Designing a minibinder against a PadR family regulator

How can a small protein grip a surface where positively charged side chains lie among aromatic rings and prolines? Covering the rings removes them from water, which is usually favorable, but covering a charge is costly unless it finds a partner. This site on a transcription regulator PadR N-terminal domain-containing protein from Actinomycetes poses both problems at once.

Target sequence: MLGMVEKHGAGMDSQLRKGVLELVVLTLLEREPTYGGALLDHLKGNEELAVSQGTLYPLLARLRKAGYLDISWEPSPSGPPRKIYAVTDSGRAHLHRLTDLWNSFSAAVSALIR

Starting minibinder, 88 residues: MEKLPEKFKNKPPKRLAKVAIERDEKHGIYDEDGLVGVGRLGDLIEKKKDKEAEKKADEIAKKMENANLKELDKLFDEVIELAAELER

Predicted starting complex, target first:
């Protein structure tokens, strides 16, 4: 791995990750509705997608306000009910648009940088 | 009985945290992302000494005191959004 690139990419790395984080989060929640902590743990399992609570939870709130996510309270075997996020029909349509944009954008970038 | 003034000697973000926890317990839930948002908002207000945000946090705490579950959920979203605004 290019160590110099990793160091100099911290700021651009953060902006790039935030720009695609919405796509990633909606994709994961469409596959499996779940609570914020589980989503965070899943993202941490991939070094390139790891994010902080301070980044993830505001995104979830914004996606809910936009109507792309809804919540329900799921019983927990060992504690109080957890807030489960699920993608709405509007969120699914938005996800499809984001996916198309990403595929087009990433193909263009890849062609340029090889 | 414990005097409320002692607890309210703390800054408004600590009052918000107390009310938020009590409201979750009253409704039998645990809104982890909302409570994380409350903690983060408190830290940001203290660090930046933002009086407008402190006033907004106090207003949210007041609204939470009698919030039903739907209202509580919306108020937690307001906390999360406010913290995000301060962080920018």
């Amino acid at each position: 791995m290019l160590g110099m690139v990793e160091k100099h990419g911290a700021g651009m790395d953060s902006q790039l990750r935030k720009g695609v984080l919405e796509l990633v989060v909606l994709t994961l929640l469409e596959r499996e509705p779940t609570y914020g902590g589980a989503l965070l743990d899943h993202l941490k399992g991939n070094e390139e997608l790891a994010v902080s609570q301070g980044t993830l939870y505001p995104l979830l709130a914004r996606l809910r306000k936009a109507g792309y996510l809804d919540i329900s309270w799921e019983p927990s075997p060992s504690g109080p009910p957890r807030k489960i996020y699920a993608v709405t029909d509007s969120g699914r349509a938005h996800l499809h648009r984001l996916t198309d944009l990403w595929n087009s954008f990433s193909a263009a970038v890849s062609a340029l940088i090889r | 009985m414990e005097k409320l003034p002692e607890k309210f000697k703390n800054k408004p973000p600590k009052r918000l945290a107390k009310v938020a926890i009590e409201r979750d317990e009253k409704h039998g839930i645990y809104d982890e992302d909302g409570l994380v948002g409350v903690g983060r908002l408190g830290d940001l207000i203290e660090k930046k000494k933002d009086k407008e945000a402190e006033k907004k946090a106090d207003e949210i705490a007041k609204k939470m005191e009698n919030a039903n579950l739907k209202e509580l959920d919306k108020l937690f979203d307001e906390v999360i959004e406010l913290a995000a605004e301060l962080e920018r």

All structures and outcomes here come from computational predictions of the interface, not from measurements. Each mutant is made from the working design, the best binder so far, and compared with it.

Problem: Binder Val36 rests against target Gln53 and Tyr57, and binder Ile80 against target Pro58. Predict the direction in which V36A+I80T shifts affinity.

Solution: Downward; affinity likely drops. The mutant has no reliable placement on the target. Both substitutions remove nonpolar surface, which may loosen the fit against the target helix, but their effects cannot be separated.

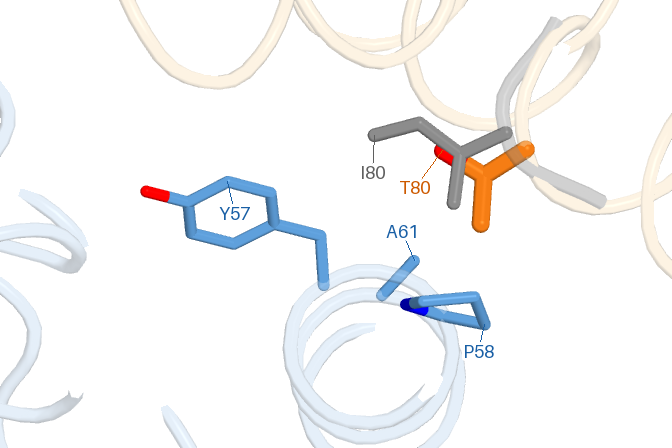
I80T laid onto the earlier pose, with the old side chain gray, the new one orange, and target Tyr57, Pro58 and Ala61 blue. Dashes in these pictures mark polar contacts in a single prediction; a bond that most other predictions lack is treated as absent in the text.

Problem: Asp33, in binder helix 2, touches target Tyr57 and Tyr85 and hydrogen bonds to the latter. Is there any binding benefit from D33E?

Solution: Yes, a predicted benefit, and this becomes the working design. Glu33 keeps both ring contacts but hydrogen bonds to the backbone of target Gly36 instead, while binder Glu32 gains a salt bridge to target Arg82. The extra methylene probably lets the carboxylate reach a better position.

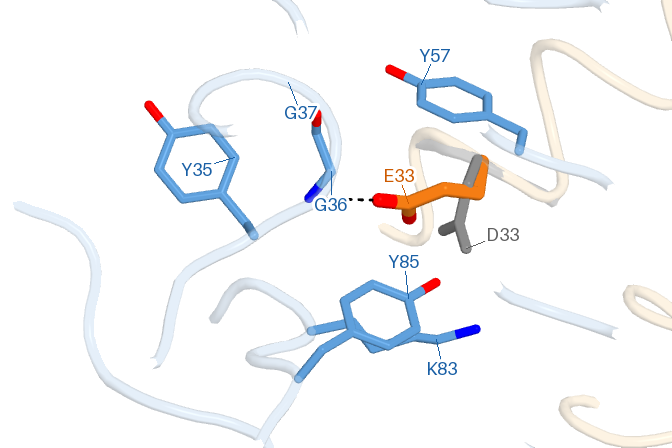
D33E with target Gly36, Tyr57, Lys83 and Tyr85.

Problem: In a binder loop, Gly28 grazes target Pro80 and Pro81, while Tyr30 leans on the first proline and shares a backbone hydrogen bond with the second. Would the binder bind better or worse after G28R+Y30I?

Solution: Worse, the prediction says. Arg28 adds little contact. Ile30 still meets target Pro80, but the backbone bond disappears, as does binder Glu32's salt bridge. Either substitution may disturb the loop's shape.

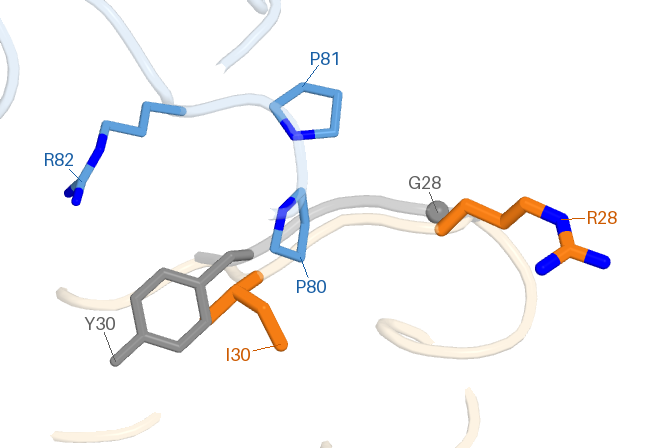
G28R+Y30I beside target Pro80, Pro81 and Arg82.

Problem: Binder Tyr30 lies along the target prolines, and Asp77, in binder helix 4, touches target Ala61 and pairs with Arg64. Does the Y30H+D77W mutant lose affinity?

Solution: Yes, predicted affinity is lost. Trp77 lies against target Ala61, Arg64 and Lys65 with no salt bridge, and His30 lacks the backbone bond. The binder shifts, picking up some contacts but losing those from its Glu32, Glu33 and Leu69 to target Arg82, Gly36 and Trp73, respectively. The added packing seems a poor exchange.

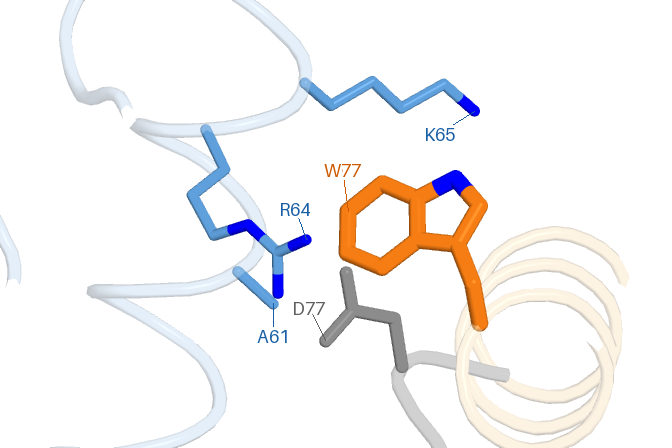
D77W with target Ala61, Arg64 and Lys65.

Problem: Binder Glu32 forms a salt bridge with target Arg82. Does E32D reduce the binder's affinity?

Solution: Yes, modelled affinity decreases. Asp32 hydrogen bonds to target Tyr57 instead. Its charge is the same, so the shorter reach is the likely cause.

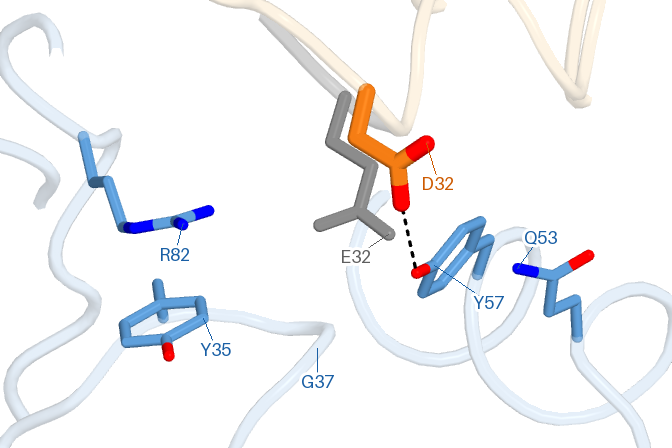
E32D with target Gln53, Tyr57 and Arg82.

Problem: Arg40, in binder helix 2, only brushes target Gly54. Predict the direction in which R40E shifts affinity.

Solution: Neither direction; affinity is likely unchanged, and Arg40 stays. Glu40 skims target Gln53 and Gly54, apparently too loosely for its charge to matter much. Binder Glu32's salt bridge also goes, suggesting that this pairing is not essential.

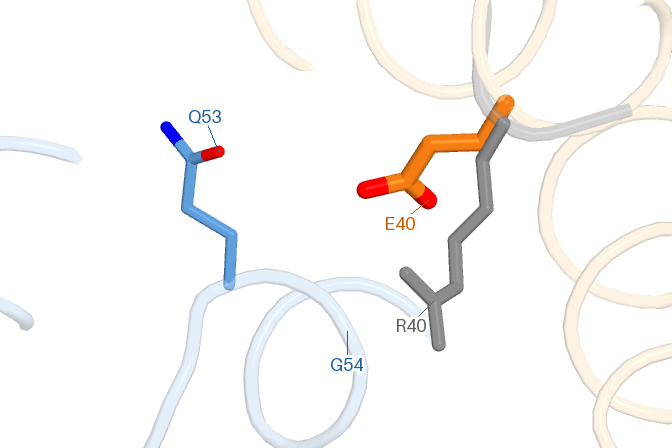
R40E near target Gln53 and Gly54.

Problem: Binder loop residue Asp31 sits against target Trp73 and pairs with Lys83, while binder Glu32 pairs with target Arg82. Is there any binding benefit from D31P+E32Y?

Solution: None. It is a large predicted liability, leaving no dependable bound arrangement. Both acids are removed from a positive patch, and proline may also distort the loop.

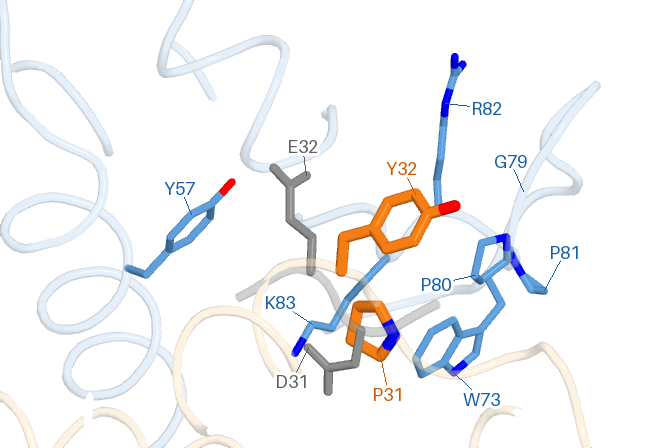
D31P+E32Y with target Trp73, Arg82 and Lys83.

Problem: Binder Asp31 pairs with target Lys83, and binder Glu33 reaches past target Tyr57 and Tyr85 to the Gly36 backbone. Would binding be better or worse after D31K+E33L?

Solution: Far worse, by prediction, and the binder's position becomes uncertain. Lys31 could repel the target lysine, and the leucine side chain cannot hydrogen bond. Either might be responsible.

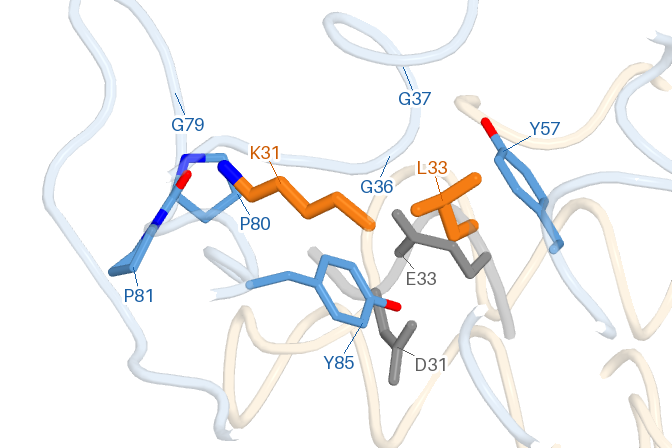
D31K+E33L laid onto the earlier pose, with target Gly36, Tyr57, Pro80 and Tyr85.

Problem: In binder helix 4, Asp73 forms salt bridges with target Arg64 and Lys83, while its neighbor Lys74 has no lasting target contact. Does the D73I+K74E mutant lose affinity?

Solution: No, it gains predicted affinity, and both substitutions are carried forward. Ile73 nestles against target Arg64 and Trp73, and Glu74 takes over the arginine's salt bridge. Target Lys83 now pairs with binder Glu33 and rests against binder Asp31, although binder Glu32 loses its bridge. Together, the substitutions seem to add nonpolar packing while keeping Arg64 and Lys83 partnered.

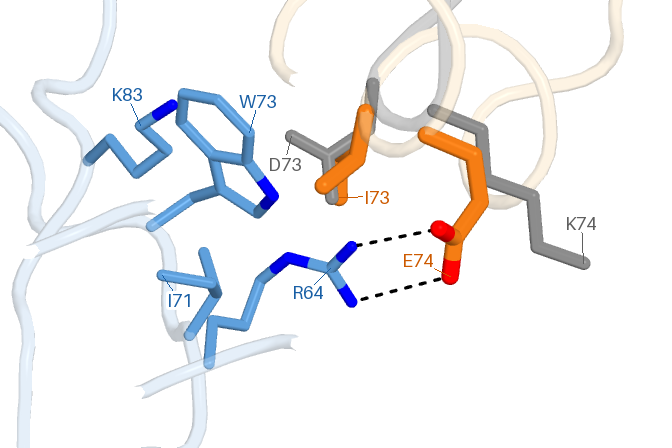
D73I+K74E with target Arg64, Ile71, Trp73 and Lys83.

Problem: Binder Glu74 and Asp77 both pair with target Arg64, and Asp77 also touches target Ala61. Does E74F+D77I reduce affinity?

Solution: Yes, computed affinity decreases sharply, and no convincing complex emerges. Replacing both acids with nonpolar groups probably leaves the arginine covered without a countercharge.

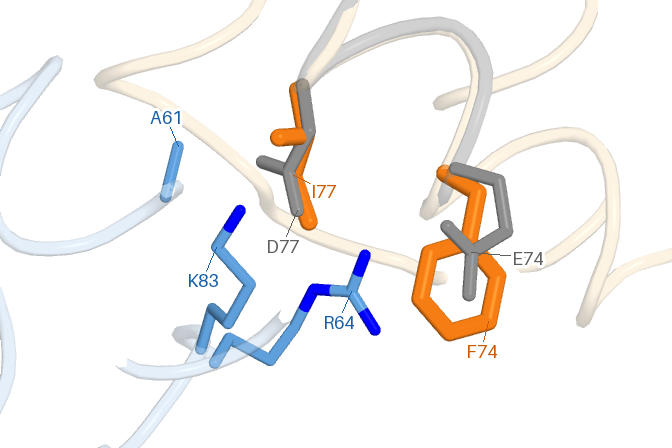
E74F+D77I laid onto the earlier pose, with target Ala61, Arg64 and Lys83.

Problem: Binder Ile29 contacts target Trp73, and binder Val36 contacts target Tyr57. Predict the direction in which I29V+V36E shifts affinity.

Solution: Upward; affinity likely rises, and both substitutions join the working design. Val29 still meets the tryptophan, and Glu36 lies along target Gln53 and Tyr57. Binder Glu32 regains target Arg82, and binder Ile73 reaches target Ile71. The interface may settle more closely, though neither substitution can be credited alone.

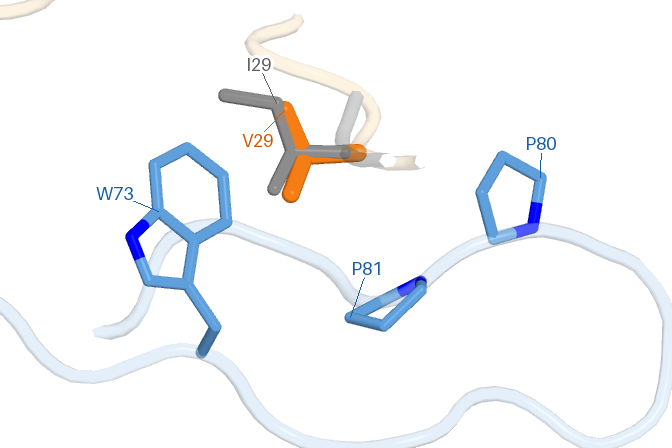
I29V with target Trp73, Pro80 and Pro81.

Problem: Binder Asp31 and Glu33 share target Lys83, with Glu33 also bonded to the target Gly36 backbone. Is there any binding benefit from D31E+E33K?

Solution: None. Predicted binding suffers badly, with no trustworthy docking geometry. Lys33 would bring a positive charge toward the target lysine, a plausible cause, though the longer acid at binder position 31 may also fit poorly.

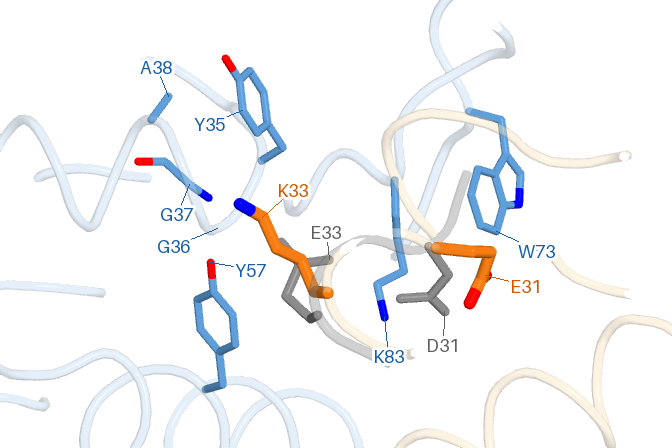
D31E+E33K laid onto the earlier pose, with target Gly36, Tyr57, Trp73 and Lys83.

Problem: Binder Asp77 sits against target Ala61 and pairs with Arg64. Would the binder bind better or worse after D77S?

Solution: Worse, as modelled. Ser77 hydrogen bonds to the arginine. Elsewhere, binder Glu33 gains a hydrogen bond to target Tyr85, and binder Glu32 loses its salt bridge. A neutral hydroxyl appears to be an incomplete replacement for a carboxylate here.

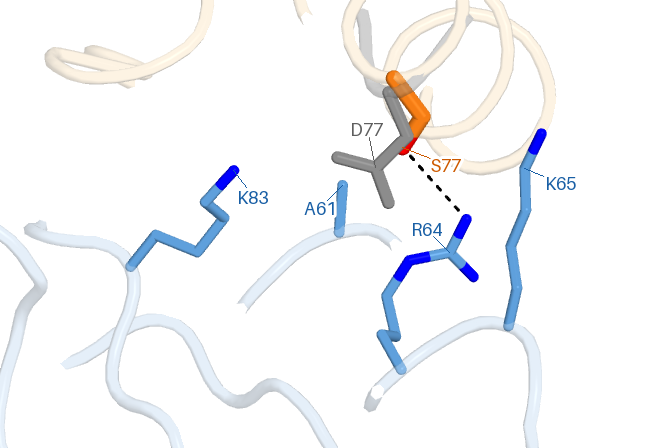
D77S with target Ala61, Arg64 and Lys65.

Problem: Binder Asp77 pairs with target Arg64, while the binder's terminal Arg88 lies near a like charge, target Arg62. Does the D77E+R88G mutant lose affinity?

Solution: No, predicted affinity is preserved, and the working design stays as it is. Glu77 keeps the salt bridge, Gly88 removes the like charge, and binder Glu81 pairs with target Lys65. However, binder Ile73 and Glu74 let go of target Arg64, so gains and losses may cancel.

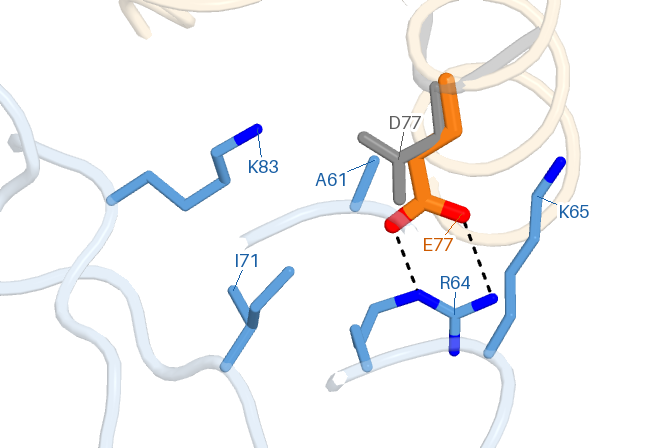
D77E with target Ala61, Arg64, Lys65 and Ile71.

Problem: Binder Glu33 fits among target Gly36, Tyr57, Lys83 and Tyr85, and binder Asp77 pairs with target Arg64. Does E33I+D77E reduce affinity?

Solution: Yes, expected affinity falls steeply, and the binder cannot be placed with confidence. Since D77E is tolerated alongside R88G, suspicion falls on Ile33, whose branched side chain offers neither a charge nor a hydrogen bond.

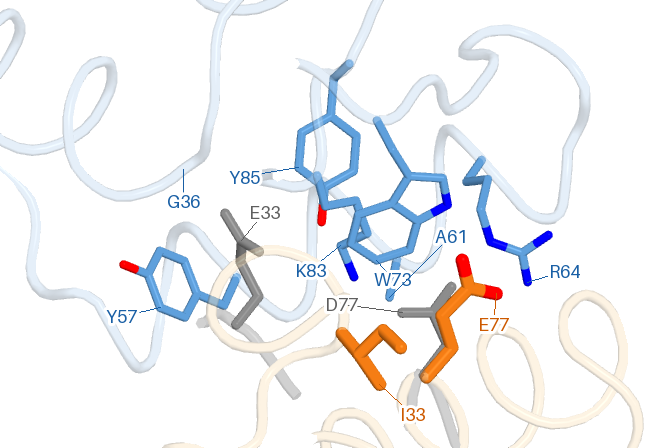
E33I+D77E laid onto the earlier pose, with target Gly36, Tyr57, Arg64 and Lys83.

Problem: Binder Tyr30 holds target Pro80 and the Pro81 backbone, while binder Glu33 links target Gly36 and Lys83. Predict the direction in which Y30R+E33F shifts affinity.

Solution: Downward; affinity likely drops a long way. No well-defined binding mode remains. Phenylalanine cannot reproduce the acid's polar contacts, and losing the ring at binder position 30 may add to the cost.

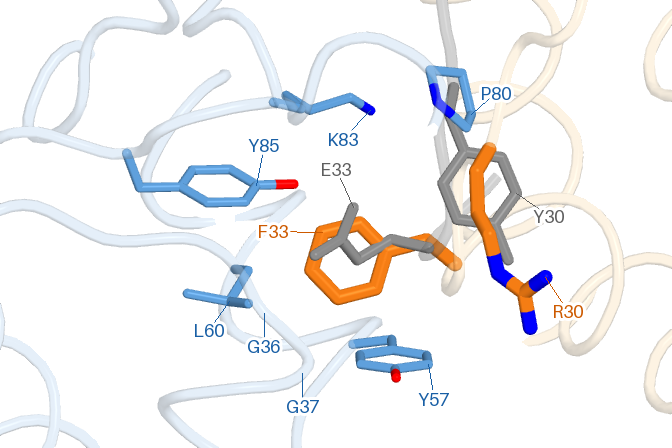
Y30R+E33F with target Gly36, Tyr57, Pro80 and Lys83.

Problem: Binder Glu33 touches target Tyr57 and Tyr85 as well as its polar partners, Gly36 and Lys83. Is there any binding benefit from E33Y alone?

Solution: None. It is a severe predicted liability, and the bound orientation is unresolved. This mutant isolates the position: even with its hydroxyl, tyrosine probably brings too much bulk and lacks the charge that suits the target lysine.

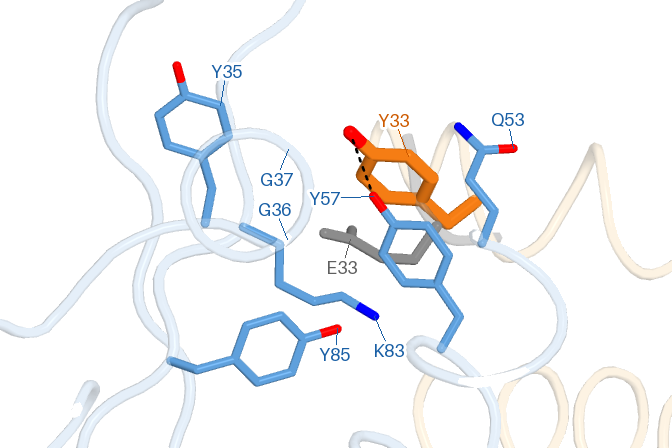
E33Y with target Gly36, Tyr57, Lys83 and Tyr85.

The best design overall carries I29V+D33E+V36E+D73I+K74E. It is predicted to bind far better than the start, with a confidently modelled interface.

Final sequence: MEKLPEKFKNKPPKRLAKVAIERDEKHGVYDEEGLEGVGRLGDLIEKKKDKEAEKKADEIAKKMENANLKELIELFDEVIELAAELER

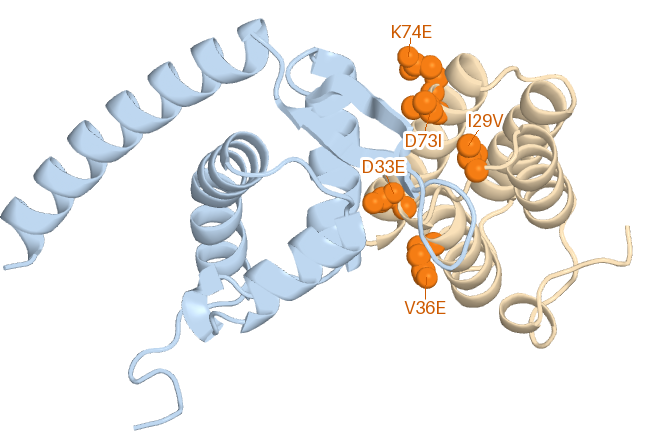
The whole final complex, with the target pale blue, the binder pale orange, and side chains that differ from the start as orange spheres.

What does this target want from a binder? The predictions favor acids that reach its positive charges, with nonpolar packing alongside. Binder position 33 is the clearest case: glutamate outperforms aspartate and joins the target's Gly36 backbone to Lys83 while lying against Tyr57 and Tyr85. Binder Asp31 shares that lysine, binder Glu74 and an acid at 77 hold target Arg64, and binder position 32 prefers glutamate to aspartate.

Around target Trp73, the favored design places binder Val29, Leu69 and Ile73. Binder Tyr30 follows the target's proline loop, while binder Glu36, Ile80 and Ala84 cover the target helix bearing Tyr57 and Pro58, though none of these is tested alone. Binder position 40 tolerates either charge. The predictions argue against nonpolar, aromatic or positive side chains at binder position 33, against disturbing the loop's backbone hydrogen bond, and against removing an acid that faces target Arg64 or Lys83 unless another takes over its pairing.